# A nanobody against a bacterial UBP-type domain

A tryptophan, flanked by hydrophobic side chains and an acidic loop, marks the site where this nanobody meets its target, a bacterial UBP-type domain-containing protein. Every structure and every verdict on binding here is computed, not measured.

Target: MSKQESGINLDAVPSGDGCVECLKSGGWWFHLRRCAECGHVGCCDSSPHQHASKHFHATGHPVIANFEPDDRWLYDYRTGDAFYGPELQPPLFHPLDQPTPGPKGKVPKNWEDLLS

Starting nanobody: DVQLVESGGGLVQPGGSLRLSCAASGFTIGIYSVGWFRQAPGKEREFIGAILPFSNIKFYAVSVKGRFTISRDNSKNTLYLQMNSLRPEDTAVYYCAASRGDGPPTEERADYWGQGTLVTVSS

Here is the predicted structure of the unmutated complex.
């Protein structure tokens, strides 16, 4: 299976434990997504800055994987479909001691009120 | 006191539309996976679709994909199911369910269930 046809590169490793852009800017996230093509870790669409979607728009890399511990779904921005696919390179999710939302120390006290 | 309360069920003709609501109280719907199940008379309850927490990621059963749309309004703490192009085989009691975690609810994993709302599709 080639990465051009599927949008999935089985050799890609995650960029790190948190959203690349949020960690640089001092931002925060609700959930993390991982680009299945290059391993970019970005924040979800409910997060203030939506870096996973911005990564898709900037690179054309169409598939993300859930980077949360609970489930291993993939999502294709081209089709809007969630699905289950091959297992990617570990780690499959952020460290279990990392808070969600995250990162530690950056999440507003009233974060539940910001879910709109 | 956690509650899920479905509403919007009723009698509708084939080809018609209905919108179901599921109002949540006692918890924040947006941090849960929330979804819809249905049970036709004499049949097992079946998964319809779900929307995941902290995202607009949605799962749909094949039988309803393209006809049903799930949405969530966090400001109203409410889950919706828009049902279009209804068929007699869509007749069922529709239930909403919620589970913690970033994957869809299952019969075994759901933390909360509503009591159901009846949809009858008949000419």
């Amino acid at each position: 299976m080639s990465k051009q046809e599927s949008g999935i590169n089985l050799d890609a490793v995650p960029s790190g434990d948190g959203c690349v852009e949020c960690l640089k800017s001092g931002g925060w996230w609700f959930h993390l997504r991982r680009c299945a093509e290059c391993g970019h870790v970005g924040c979800c669409d409910s997060s203030p800055h939506q870096h996973a979607s911005k990564h898709f728009h900037a690179t054309g890399h169409p598939v993300i994987a859930n980077f949360e511990p609970d489930d291993r779904w993939l999502y294709d921005y081209r089709t809007g479909d969630a699905f289950y696919g091959p297992e990617l390179q570990p780690p499959l999710f952020h460290p279990l001691d990392q808070p969600t939302p995250g990162p530690k120390g950056k999440v507003p006290k009233n974060w539940e009120d910001l879910l709109s | 006191d956690v509650q899920l309360v479905e509403s919007g069920g009723g009698l509708v003709q084939p080809g018609g539309s209905l919108r179901l609501s599921c109002a949540a109280s006692g918890f924040t719907i947006g941090i849960y996976s929330v979804g819809w199940f249905r049970q036709a008379p004499g049949k097992e309850r079946e998964f319809i679709g779900a929307i995941l927490p902290f995202s607009n990621i949605k799962f749909y059963a094949v039988s309803v994909k393209g006809r049903f749309t799930i949405s969530r309004d966090n400001s109203k703490n409410t889950l919706y199911l828009q049902m279009n192009s209804l068929r007699p085989e869509d007749t069922a009691v529709y239930y909403c369910a919620a589970s913690r975690g970033d994957g869809p609810p299952t019969e075994e994993r759901a933390d909360y269930w509503g009591q159901g709302t009846l949809v009858t599709v008949s000419s």

Numbering runs sequentially along each chain, without an antibody scheme. That tryptophan, target Trp73, touches Leu52, Ile57 and Phe59 of the binder's CDR2. Binder Phe54 lies against target Phe30, His31, Trp111 and Leu115, while binder Asp102 and Lys65 form salt bridges with target Arg33 and Asp81, respectively. Each trial modifies the best design so far, called the reference.

## CDR2 and the surface around target Trp73

Adding Gly30Trp+Ile57Val to the binder should make binding far weaker. In CDR1, Trp30 only grazes target Ser116, much as glycine grazed Leu115. Val57 still meets target Trp73 and Tyr75, but the pose shifts and binder Phe54 loses target His31. Either substitution could be responsible.

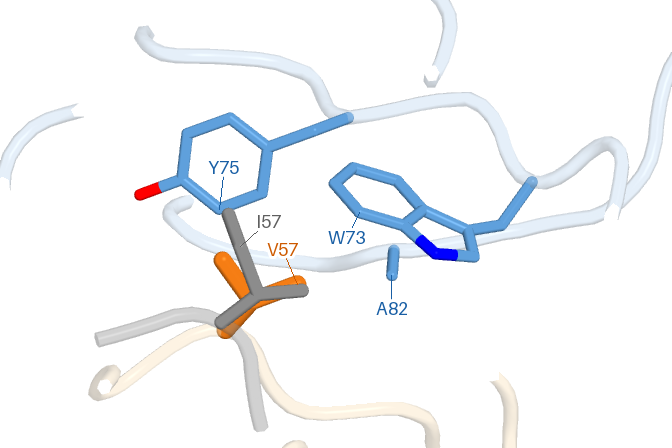
Ile57Val near target Trp73, Tyr75 and Ala82, with the old side chain gray, the new one orange and target residues blue. Dashes in these pictures mark polar contacts in a single prediction; the text follows the consensus of the predictions, so the two can differ.

With Phe59Tyr+Gly103Gln in place, the binder is predicted to fall far short of the reference. Phe59 nestles against target Trp73, Ala82 and Tyr84, and Gly103 in CDR3 brushes target Asp71. The variant cannot be placed reliably, so its contacts are unknown.

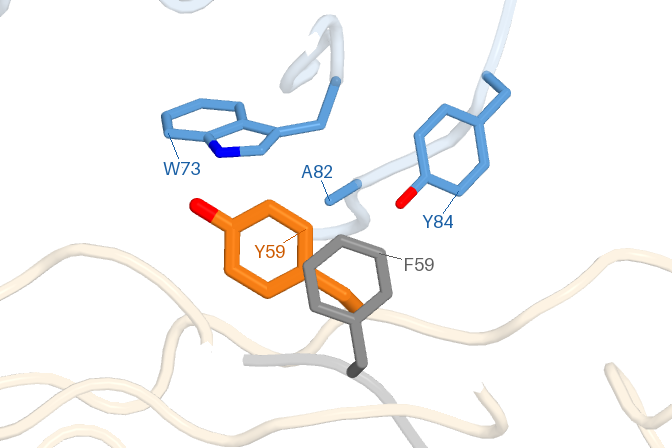
Phe59Tyr beside target Trp73, Ala82 and Tyr84.

The Phe54Leu+Ile57Trp variant's affinity is estimated to be far lower than the reference's. No dependable pose emerges. Losing the ring against target Phe30 may hurt, as may forcing a bulky indole against target Trp73 and Tyr75.

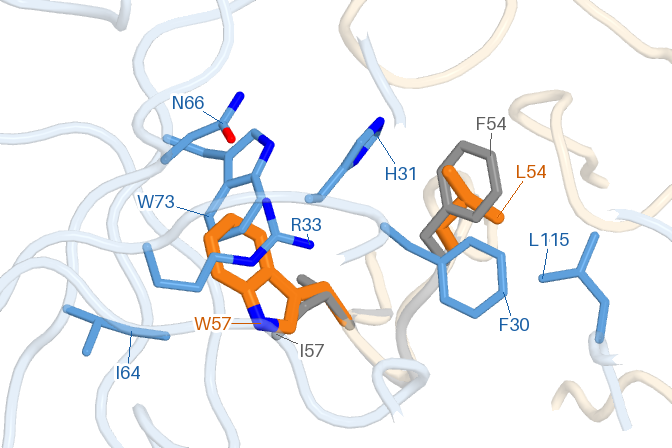
Phe54Leu+Ile57Trp laid onto the earlier pose, with target Phe30, His31, Trp73 and Leu115.

## The acidic patches and the CDR2 rings

Against the target, Ile31Arg+Gly101Arg makes for a better predicted binder. CDR1 position 31 trades packing against target Trp111 for a salt bridge with Glu112. In CDR3, where glycine hardly reached target Asp70, Arg101 hydrogen-bonds to that residue's backbone, lies against both Asp70 and Asp71, and forms a salt bridge with Asp71. Complementary charge plausibly helps, though neither arginine is tested alone.

Elsewhere, binder Lys58 gains a backbone hydrogen bond with target Ala82, Phe59 reaches target Phe83, and Phe54 loses target His31. This variant becomes the reference.

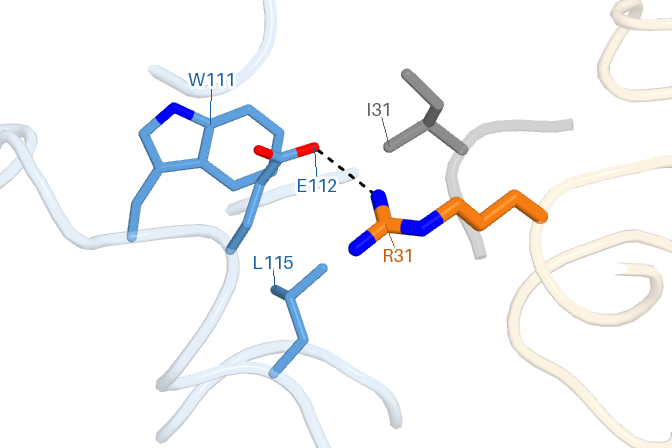
Ile31Arg beside target Trp111, Glu112 and Leu115.

Following Arg101Ala+Arg109Pro, the nanobody is expected to bind far more weakly. Alanine gives up the arginine's bonds and merely skims target Asp70. Position 109 loses its faint contact with that aspartate, and proline may also distort CDR3.

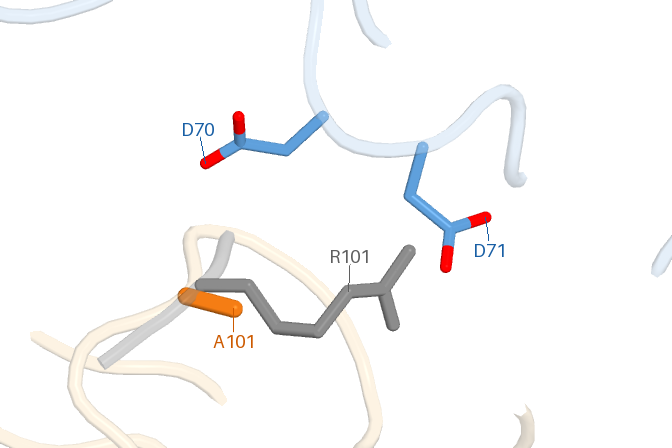
Arg101Ala beside target Asp70 and Asp71.

Adding Phe54Leu+Phe59Gln should weaken predicted binding greatly. One ring leaves target Phe30 and Leu115, the other leaves the patch around Trp73, and the model finds no convincing pose. Lost hydrophobic packing is a likely cause.

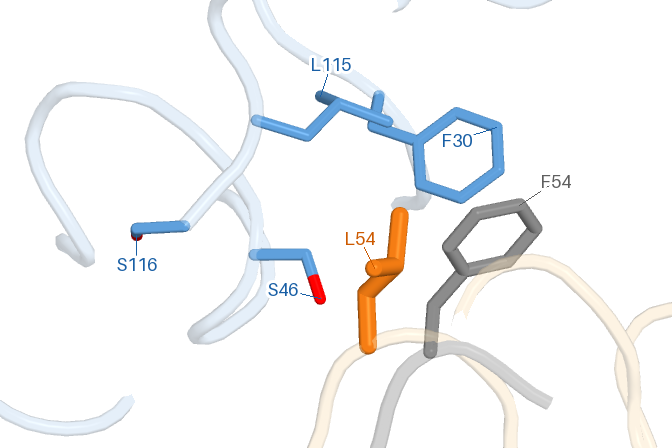
Phe54Leu with target Phe30, Ser46, Leu115 and Ser116.

With Lys58Leu+Arg101Asn in place, the modelled binder underperforms the reference. Leu58 in CDR2 keeps the hydrogen bond to target Ala82, which needs only backbone atoms. Asn101, shorter and neutral, rests against target Asp70 without the hydrogen bond or salt bridge, which may explain the decline. Binder Phe59 also loses target Phe83.

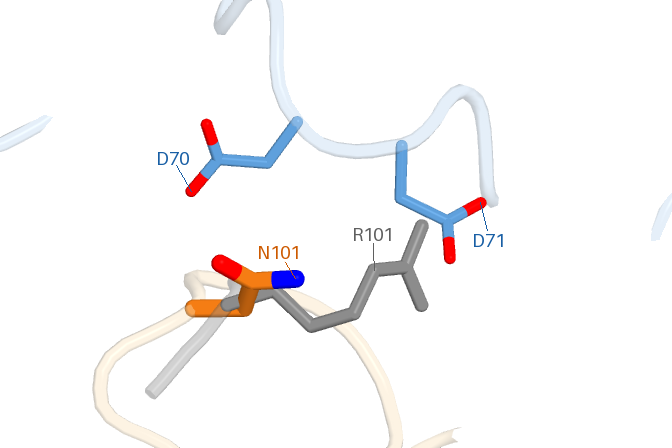
Arg101Asn beside target Asp70 and Asp71.

The Arg101His+Pro104Tyr variant's estimated affinity is far below the reference's. There is no trustworthy pose to inspect. Histidine is unlikely to reproduce arginine's salt bridge, and Pro104, which only brushes target Asp71 and Tyr84, may help shape CDR3.

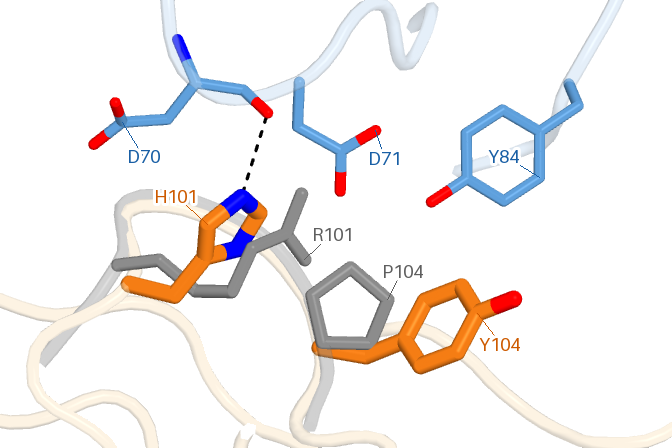
Arg101His+Pro104Tyr with target Asp70, Asp71 and Tyr84.

Arg101Gly+Gly103Thr makes for an essentially unchanged binder in the prediction. The arginine's bonds disappear, as do Phe59's contact with target Phe83 and Asp102's backbone hydrogen bond to target Asn66. However, Thr103 presses against target Asp71 and hydrogen-bonds to it, where glycine scarcely touched. Threonine may compensate, or Arg101 may matter less than its contacts suggest. The reference stays, keeping Arg101.

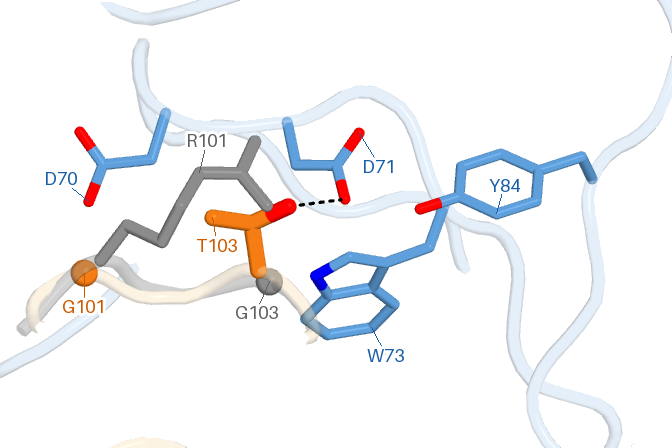
Arg101Gly+Gly103Thr with target Asp70, Asp71, Trp73 and Tyr84.

## The hydrophobic patch and its polar border

Following Phe54Val+Phe59Tyr, the nanobody is predicted to bind much more weakly. Its placement becomes uncertain. Valine offers target Phe30 and Leu115 less surface than a ring does, and tyrosine's hydroxyl may fit poorly where Phe59 packs.

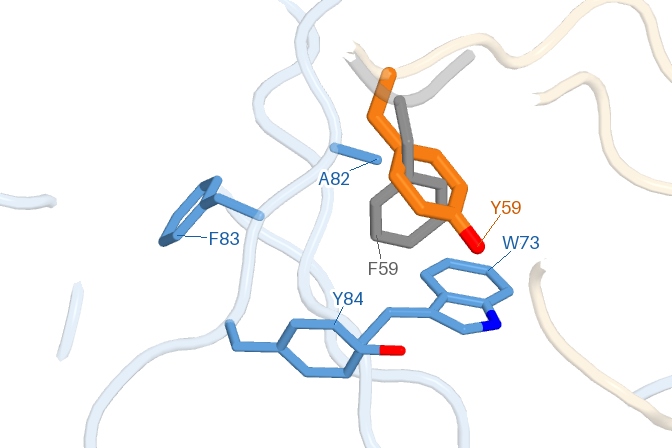
Phe59Tyr laid onto the earlier pose, with target Trp73, Ala82, Phe83 and Tyr84.

Adding Ile57Val+Phe59Tyr is expected to make binding far weaker. Both original side chains lean on target Trp73, and the variant has no reliable pose. Tyr59 has now fared this way alongside three different substitutions, which casts suspicion on it without isolating it.

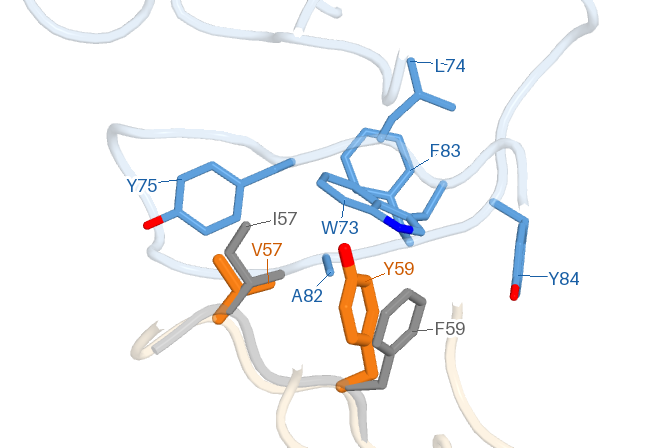
Ile57Val+Phe59Tyr laid onto the earlier pose, with target Trp73, Tyr75, Ala82 and Tyr84.

With Leu52Ile+Pro104Leu in place, the binder is computed to trail the reference by a wide margin. Its new contacts cannot be assigned. Isoleucine branches closer to the backbone and may fit target Trp73 less well, while removing the proline may loosen CDR3.

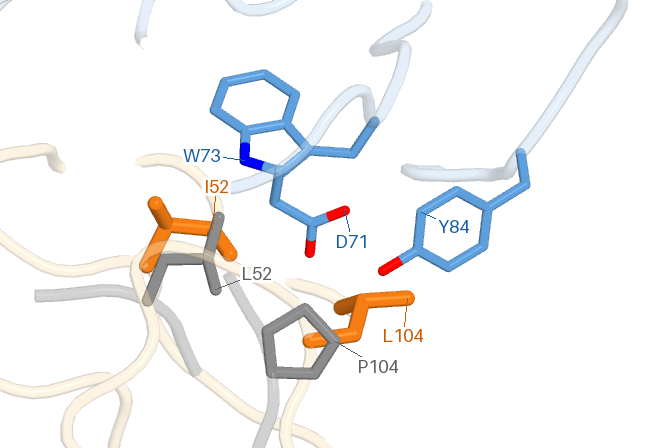
Leu52Ile+Pro104Leu with target Asp71, Trp73 and Tyr84.

The Leu52Phe+Asp102Asn variant's affinity is estimated to be much lower than the reference's. Phe52 keeps target Trp73 and adds Ala82, but binder Phe59 loses Trp73, suggesting crowding. In CDR3, neutral Asn102 retains several hydrogen bonds but loses the one to target His31 and the salt bridge with Arg33. Binder Arg101 also stops packing against target Asp70 and Asp71.

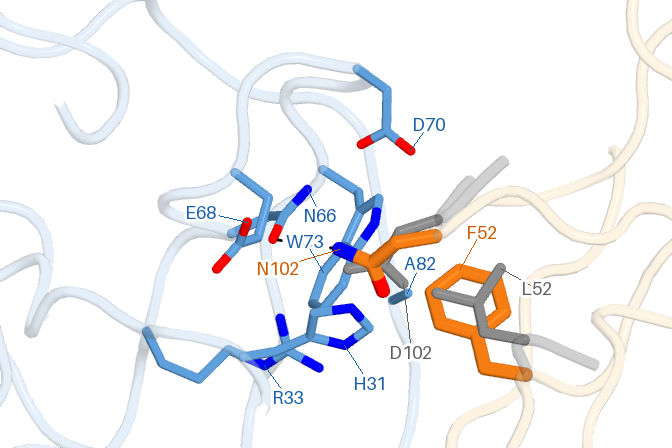
Leu52Phe+Asp102Asn with target His31, Arg33, Trp73 and Ala82.

Against the target, Ile57Tyr+Phe59Glu makes for a far worse predicted binder. The model settles on no clear pose. Tyrosine adds bulk where isoleucine met target Trp73 and Tyr75, and glutamate brings a charge, probably costly to bury, to Phe59's hydrophobic seat.

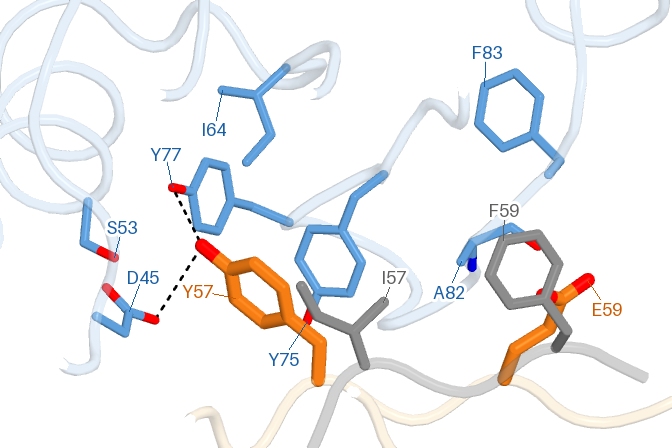
Ile57Tyr+Phe59Glu with target Tyr75, Tyr77, Ala82 and Phe83.

## The target's C-terminal edge

Following Pro53Gly+Phe54Tyr, the nanobody is predicted to bind more strongly. Tyr54 keeps the ring against target Phe30 and Leu115 and adds packing and a hydrogen bond with Glu112, whose carboxylate is a natural partner for a hydroxyl. The backbone hydrogen bond to target Ser46 goes, as does Phe59's contact with target Phe83. Position 53 makes no lasting contact before or after, but glycine may let CDR2 adjust, so the credit cannot be divided. Both substitutions enter the reference.

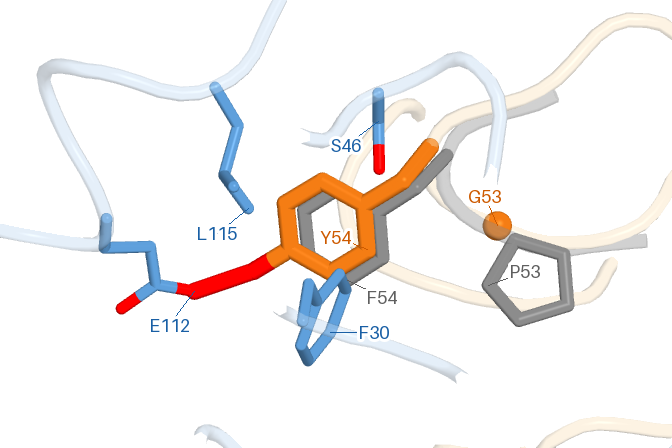
Pro53Gly+Phe54Tyr with target Phe30, Ser46, Glu112 and Leu115.

Adding Gly30Tyr+Arg109Lys should leave predicted binding about the same. Tyr30 hydrogen-bonds to the backbone of target Ser116, where glycine had no stable contact, and Lys109 loses arginine's glancing touch on target Asp70. The new bond brings no evident net gain, and the reference stays.

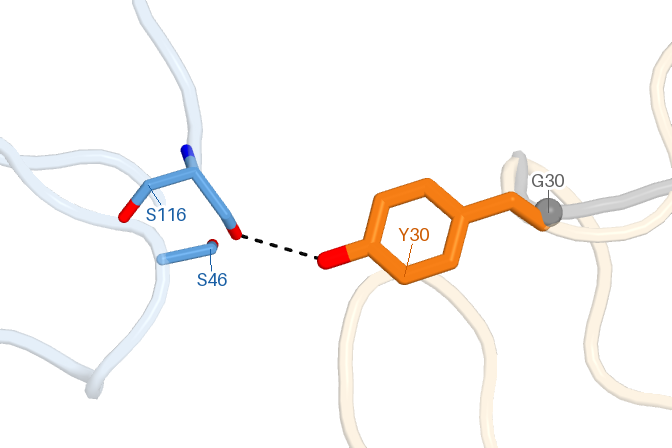
Gly30Tyr with target Ser46 and Ser116.

## The whole interface

The best design carries Ile31Arg+Pro53Gly+Phe54Tyr+Gly101Arg and is predicted to bind far better than the starting nanobody, with a confidently modelled interface.

Final nanobody: DVQLVESGGGLVQPGGSLRLSCAASGFTIGRYSVGWFRQAPGKEREFIGAILGYSNIKFYAVSVKGRFTISRDNSKNTLYLQMNSLRPEDTAVYYCAASRRDGPPTEERADYWGQGTLVTVSS

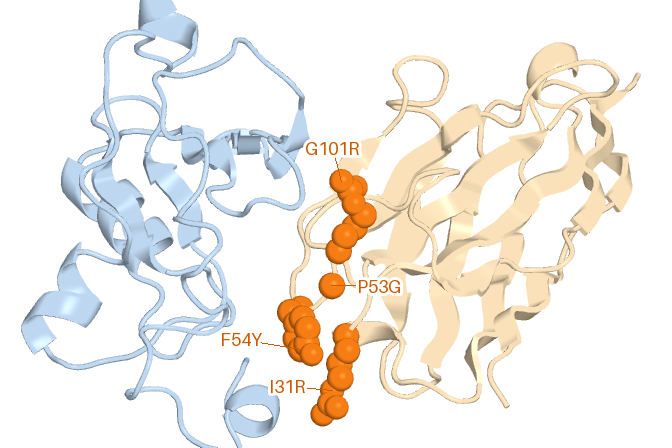
The final complex, with the target pale blue, the binder pale orange and side chains that differ from the start as orange spheres.

The predictions favor keeping binder Leu52, Ile57 and Phe59 as a hydrophobic cluster around target Trp73, and a negative charge at binder position 102 facing target Arg33 and His31. Position 54 appears to suit an aromatic ring, best of those tried as tyrosine together with Gly53. The target's acidic patches favor positive or hydrogen-bonding partners: Arg31 for Glu112, and Arg101, or possibly Thr103, for the Asp70 and Asp71 loop. The salt bridge from framework Lys65 persists but is untested.

Because substitutions come in pairs, each individual preference is an inference. Within that limit, the predictions argue against reshaping the hydrophobic cluster, adding polarity at 59, placing an aliphatic side chain at 54, neutralizing Asp102, removing Pro104 or introducing proline at 109.